Researcher: The site mixes acidic and basic side chains with greasy aromatic ones, spread over helices and loops. How does a nanobody cover the nonpolar patches without stranding charges away from water? The target is a winged helix-turn-helix domain-containing protein from an Altiarchaeales archaeon.

Target sequence: MTYSSSVRDKIFWYIKENPGSCRTEVRDRLGLQNNVSGPAIKELIDRKMVMEGSEKISETTGKSGKALYVASEWQEMLEAQNRLFE

Starting nanobody: QVQLVESGGGLVQAGGSLRLSCAASGSNTDDLIYGWYRQAPGKQRDFLAVIFSNGYTNYADSVKGRFTISRDNAKNTAYLQMNSLKVEDTAVYYCAARYFGPDRNVYWGQGTQVTVSS

Predicted structure:
């Protein structure tokens, strides 16, 4: 199953606004399926836009997962918008 | 490869409005992030606005409240609605685009002249 760039970007912005969310929290709070949220989050991590931090207990499933954060380089670029096109 | 073509520039009286368009062509244009910049003679190019594929936007303080960036993915086009124009807004306006994610390539349009007369 594929996912759109709009869904991937929605996940990115959710993590920016809710730093420390884990994969299952992102999935459940955005109402997504695993076969959408999993690959989309993996793409964001592979592209160094999102990074993994410490383990936490998911508030939506009760199971362990890594906290997710927008990577510091992207956080800085969003604060100084002109670097996006440098 | 992405190509960008700006349009909608011209002469306008202070207090007036213009809408600039940036038509994109190429592959995966839904993935593009669009930005608008301007450059007045003898000055550095200034950032104005950015829009992401999910519609998230951000603005330079100098234009916030007067300029609105938008996009229409069905037309592969980004827009800059400019209201309450001032003589100080006179510049060549440039559209820029890049893909969200791996970011080796930034694409630029040719620019469109905006002249605000008093």
């Amino acid at each position: 199953m594929t996912y759109s760039s709009s869904v991937r970007d929605k996940i990115f912005w959710y993590i920016k606004e809710n730093p420390g969310s884990c994969r299952t929290e992102v999935r459940d709070r955005l109402g997504l399926q695993n076969n959408v949220s999993g690959p989309a989050i993996k793409e964001l991590i592979d592209r160094k836009m999102v990074m993994e931090g410490s383990e936490k207990i998911s508030e939506t499933t009760g199971k362990s997962g890594k906290a997710l954060y927008v990577a510091s380089e992207w956080q800085e670029m969003l604060e100084a918008q002109n670097r996006l096109f440098e | 490869q992405v190509q960008l073509v700006e349009s909608g520039g011209g002469l306008v009286q202070a207090g007036g409005s213009l809408r600039l368009s940036c038509a994109a062509s190429g592959s995966n244009t839904d993935d593009l992030i669009y930005g608008w910049y301007r450059q007045a003679p003898g000055k550095q190019r200034d950032f104005l606005a950015v829009i992401f594929s999910n519609g998230y936007t951000n603005y330079a303080d100098s234009v916030k409240g007067r300029f609105t960036i938008s996009r229409d993915n069905a037309k592969n086009t980004a827009y800059l609605q400019m209201n309450s124009l001032k003589v100080e807004d006179t510049a060549v306006y440039y559209c820029a685009a890049r893909y969200f994610g791996p970011d080796r390539n930034v694409y630029w349009g040719q620019g469109t002249q905006v002249t605000v007369s008093s």

Modeller: Every structure and outcome here comes from computer prediction, not measurement. Numbering runs sequentially along each chain, with no antibody scheme. Mutations are always in the binder, and each candidate is compared with the template, the best design so far. The starting nanobody has no reliable docked position.

Researcher: Then S53 in CDR2 has no known partner. Is S53→T a predicted upgrade?

Modeller: No, more of a sidegrade, so the template stays. T53 hydrogen-bonds to the target's D9, but serine has a hydroxyl too, and the extra methyl seems to add little here.

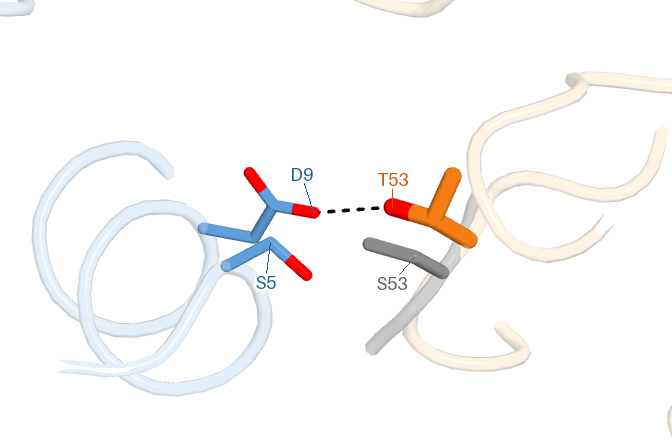
S53→T near the target's S5 and D9, with the old side chain gray, the new one orange and target residues blue. In every panel, a dashed line is a polar contact in that particular model; the description keeps to bonds found in a majority of the models.

Researcher: Do Y56→F in CDR2 and A96→W in CDR3, neither with established contacts, together reduce the predicted affinity?

Modeller: Yes, they reduce it, and both are dropped. The binder still has no settled position, so contacts can't separate the effects of the lost hydroxyl and the added bulk.

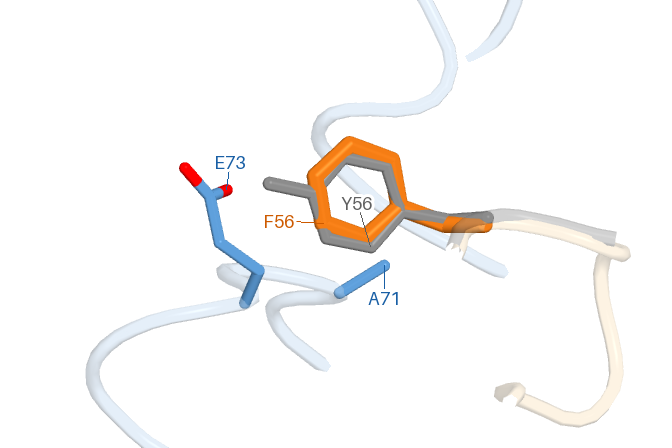
Y56→F near the target's A71 and E73, with the old binder laid onto the new pose.

Researcher: Y59 in CDR2 also has no known partner. Would Y59→G hurt how this binder sticks?

Modeller: No, likely no real effect, and Y59 stays. The docking remains uncertain, so this says little about the ring's role.

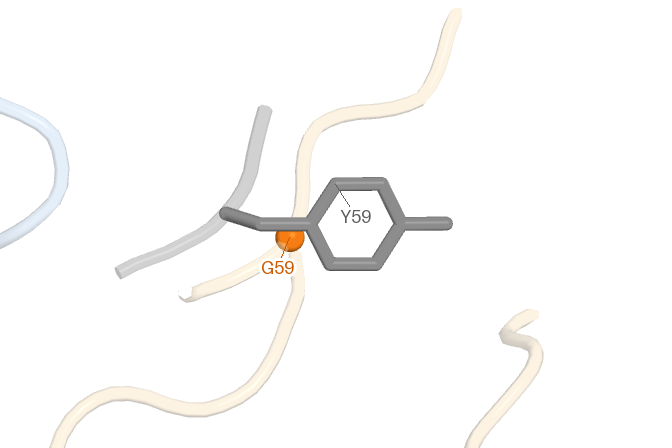
Y59→G, with no target residue close enough to draw.

Researcher: Back at Y56, still without defined contacts, is Y56→R an upgrade?

Modeller: Yes, a predicted upgrade, and it becomes the template. The binder now docks convincingly, with R56 lying against the target's W13 and forming a salt bridge to E17. Arginine probably suits this spot because its flat, positive tip can both rest on an aromatic ring and pair with a carboxylate.

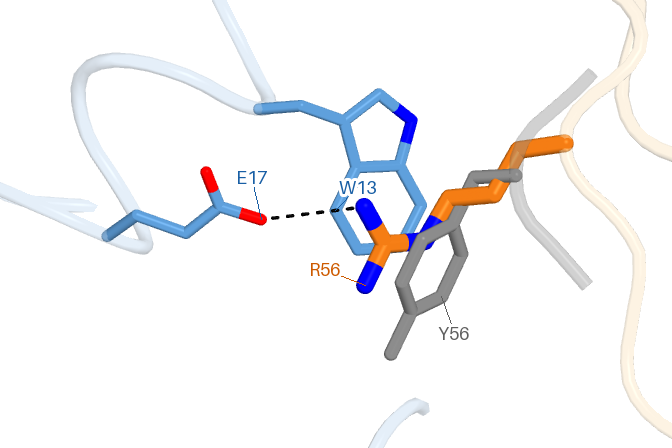
Y56→R beside the target's W13 and E17.

Researcher: G35 in CDR1 just grazes the target's F85. Does G35→S reduce the affinity?

Modeller: Yes, the predicted drop is large, and the docking becomes unreliable. Glycine may leave room for the F85 ring that even a small polar side chain would crowd. G35 stays.

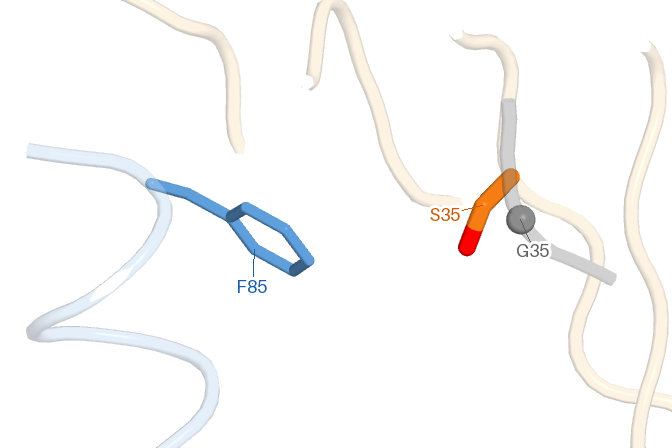
G35→S beside the target's F85.

Researcher: In CDR2, S53 now hydrogen-bonds to the target's D9, and N54 rests against it. Would S53→T with N54→T hurt binding?

Modeller: No, it should help, actually, and both carry forward. T53 keeps the hydrogen bond, while T54 touches the target's D9 and K10. The binder's F100 gains contact with the target's W13, though R98 loses the target's W74. The threonines may fit the helix more snugly. S53→T alone was neutral on the starting design, but that can't apportion credit here.

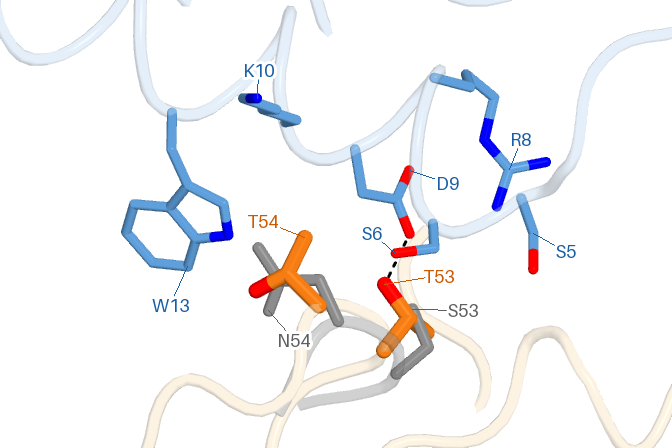
S53→T and N54→T near the target's S5, S6, R8, D9, K10 and W13.

Researcher: T29 in CDR1 makes no consistent contact with the target. Is T29→V an upgrade?

Modeller: Yes, the prediction improves, and V29 joins the template. It has no regular partner either, so contacts don't explain the gain. Swapping a hydroxyl for a methyl might influence the loop's shape.

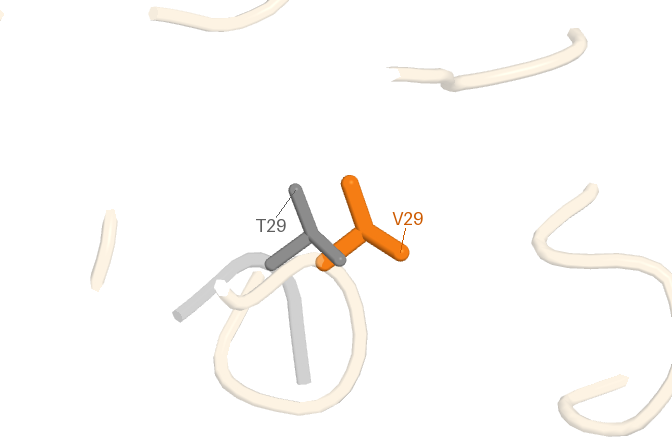
T29→V, with no target residue close enough to draw.

Researcher: D31 in CDR1 hydrogen-bonds to the target's S5 and pairs with its R8. R104 in CDR3 forms a salt bridge to the target's E73. Do D31→Y and R104→K together reduce the affinity?

Modeller: Yes, sharply in the prediction, and no dependable pose remains. Neither is kept. Tyrosine removes a negative charge and adds bulk, while lysine keeps the positive charge but offers fewer hydrogen bonds. Either could be responsible.

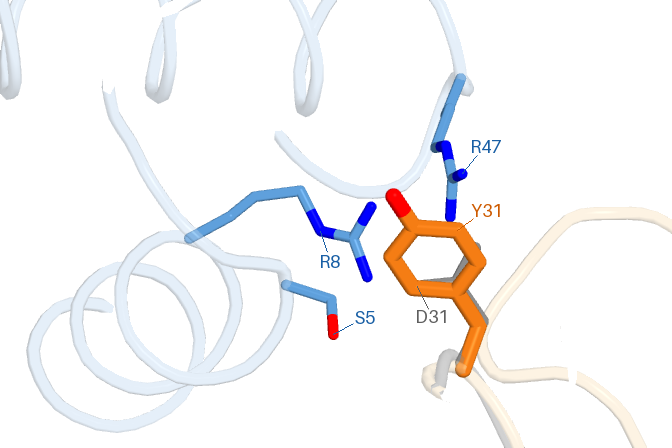
D31→Y near the target's S5, R8 and R47, with the variant laid onto the earlier design's pose.

Researcher: R56 touches the target's W13 and pairs with its E17. Would R56→H hurt?

Modeller: Yes, it's predicted to hurt badly, so R56 stays. H56 still touches W13, but the salt bridge disappears. The binder's T54 also picks up W13, while F100 loses it. Histidine is shorter and mostly neutral, which suggests that ring contact can't replace arginine's reach and charge.

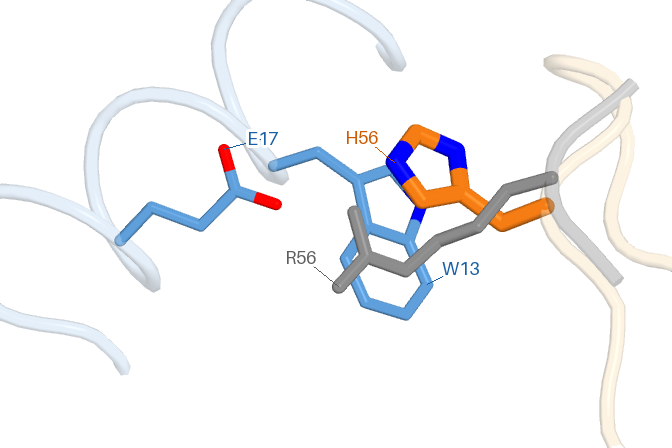
R56→H beside the target's W13 and E17.

Researcher: Next door, G55 has no lasting contact with the target. Is G55→L an upgrade?

Modeller: No, a predicted sidegrade, and the template is unchanged. Leucine finds no partner either, and a greasy side chain presumably earns nothing without a surface to bury against.

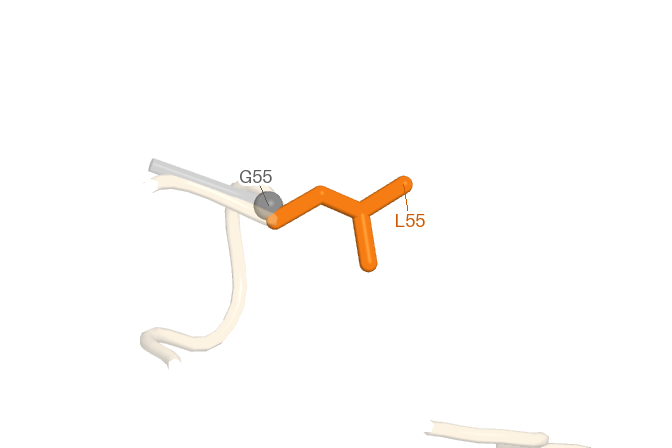
G55→L, with no target residue close enough to draw.

Researcher: In the current template, T54 sits against the target's S6, D9 and K10. Does T54→P reduce the affinity?

Modeller: No, the predicted affinity is about the same, and T54 remains. Proline keeps D9 and K10 but loses S6, while the binder's T53 gains a hydrogen bond to the backbone of the target's S5. A compact shape may matter more here than a hydroxyl.

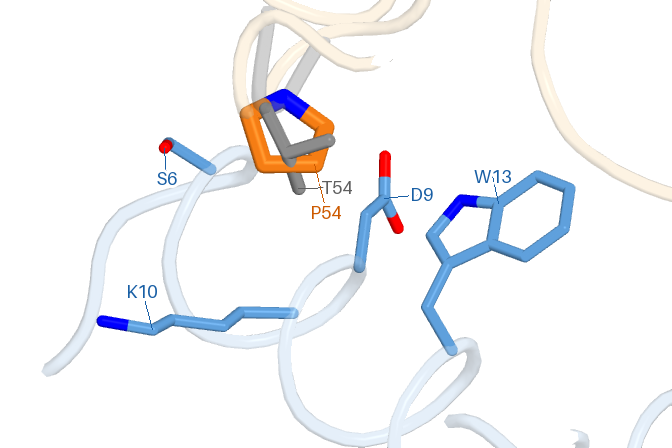
T54→P near the target's S6, D9, K10 and W13.

Researcher: D103 in CDR3 has no regular target partner. Would D103→Q hurt binding?

Modeller: No, it's expected to help, and Q103 enters the template. It makes no persistent contact itself, but the binder's P102 now meets the target's K48, and T53 meets S5. The binder's D31 also comes near the target's E43, a like charge. Removing the charge at 103 may let CDR3 settle differently, though the explanation is indirect.

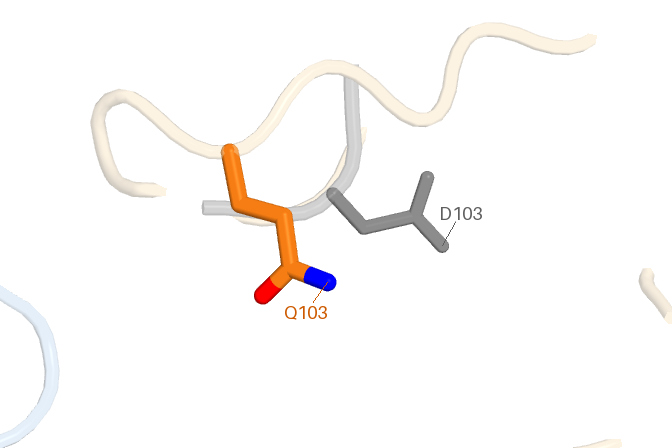
D103→Q, with no target residue close enough to draw.

Researcher: F52 in CDR2 nestles against the target's W13, Q81 and L84. Is F52→L an upgrade?

Modeller: No, a large predicted downgrade, with no trustworthy pose left. Leucine is hydrophobic too, but probably lacks the broad, flat face needed to span those residues. F52 stays.

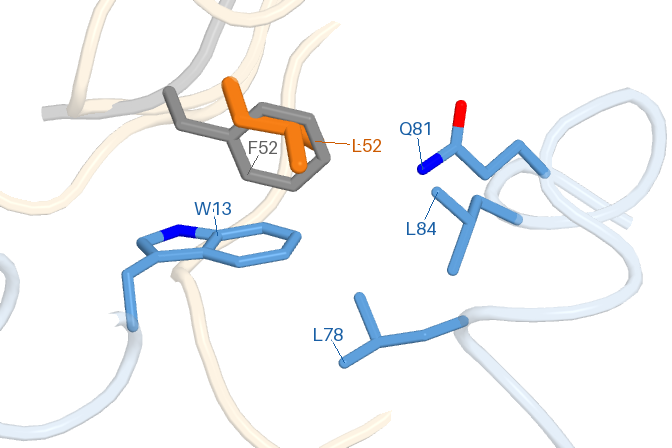
F52→L among the target's W13, L78, Q81 and L84.

Researcher: A97 in CDR3 only brushes the target's F85. Does A97→P reduce the affinity?

Modeller: Yes, the model predicts a steep loss and can no longer place the binder with confidence. Proline removes a backbone hydrogen-bond donor and restricts the chain, which may distort the base of CDR3. A97 is retained.

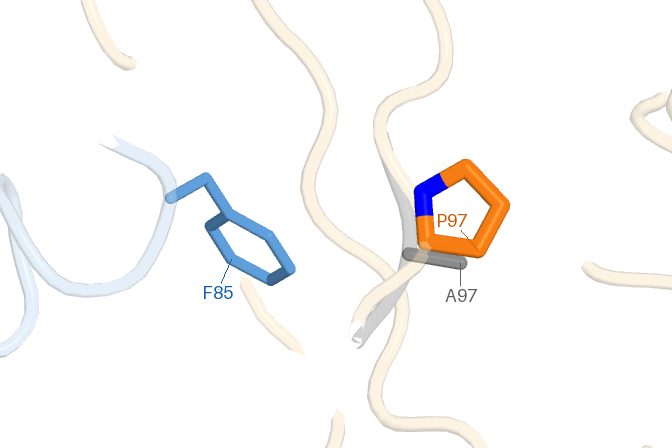
A97→P near the target's F85, with the variant laid onto the earlier design's pose.

Researcher: R56 still contacts the target's W13 and E17. With the other mutations in place, would the reversion R56→Y hurt?

Modeller: Yes, it's predicted to hurt greatly, and the docking turns uncertain again. R56 stays. Like histidine, tyrosine offers a ring without a firm positive charge, which supports the idea that pairing with E17 matters.

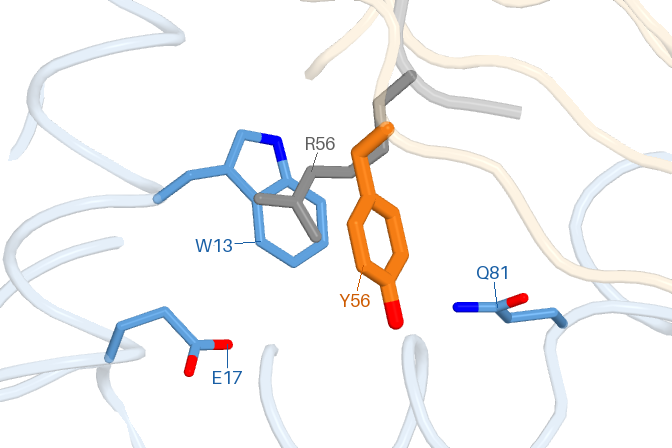
R56→Y near the target's W13, E17 and Q81.

Researcher: D31 now hydrogen-bonds to the target's S5 and forms salt bridges with R8 and R47, but lies close to the acidic E43. Is D31→N an upgrade?

Modeller: No, a severe downgrade in the prediction, so D31 stays. N31 hydrogen-bonds to S5 and R8, but both salt bridges go. The binder's N58 gains packing against the target's Q81, P102 shifts from K48 to R47, and T53 and T54 lose their packing against S5 and S6. Asparagine is nearly the same shape as aspartate, so attraction to the two arginines probably outweighs repulsion from E43.

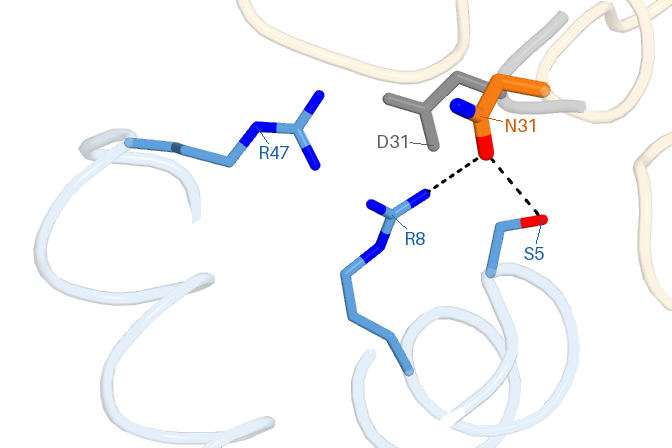
D31→N near the target's S5, R8 and R47.

Researcher: G101 in CDR3 lightly touches the target's M49 and W74. Does G101→F reduce the affinity?

Modeller: Yes, by a wide predicted margin, and glycine stays. F101 lies against the target's R47 and M49, but the binder's T53 and T54 lose their packing against S5 and S6, and D31 moves away from E43. The ring may nudge the whole binder aside, or the loop may need glycine's flexibility.

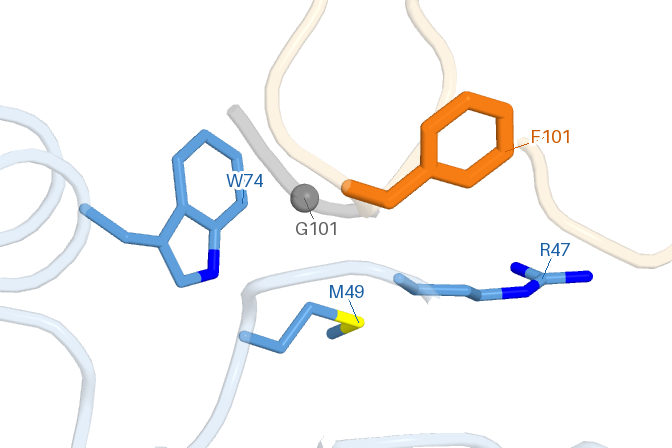
G101→F near the target's R47, M49 and W74.

Researcher: Which design comes out best overall?

Modeller: The template carrying T29→V, S53→T, N54→T, Y56→R and D103→Q. It is predicted to bind far better than the start, with a confidently modelled interface.

Final sequence: QVQLVESGGGLVQAGGSLRLSCAASGSNVDDLIYGWYRQAPGKQRDFLAVIFTTGRTNYADSVKGRFTISRDNAKNTAYLQMNSLKVEDTAVYYCAARYFGPQRNVYWGQGTQVTVSS

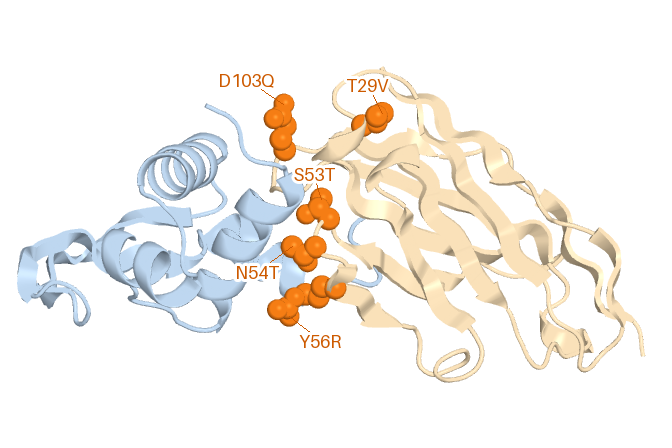
The final complex, with the target pale blue, the binder pale orange and side chains that differ from the start as orange spheres.

Researcher: What does this target want from a binder?

Modeller: The predictions favor matched charges around an aromatic core. The binder needs a negative side chain at 31 for the target's R8 and R47, and a long, positive one at 56 for W13 and E17. An aromatic ring at 52 spans the target's W13, Q81 and L84. Compact residues at 53 and 54 fit along the helix around the target's D9, with a hydroxyl at 53 to bond to it. Away from direct contact, valine at 29 and glutamine at 103 are favored, for less certain reasons.

The modelled interface also relies on residues never mutated singly. The binder's F100 touches the target's D9, F12, W13, M49 and W74. The target's F85 is surrounded by the binder's I33, Y37, V50, A96, R98, V106 and W108, a largely hydrophobic cradle that includes framework residues.

The predictions argue against neutralizing 31 or 56, replacing the ring at 52 with leucine, putting proline at 97, or enlarging the glycines at 35 and 101. Where the binder only skims this target, the apparent gap may be space it needs.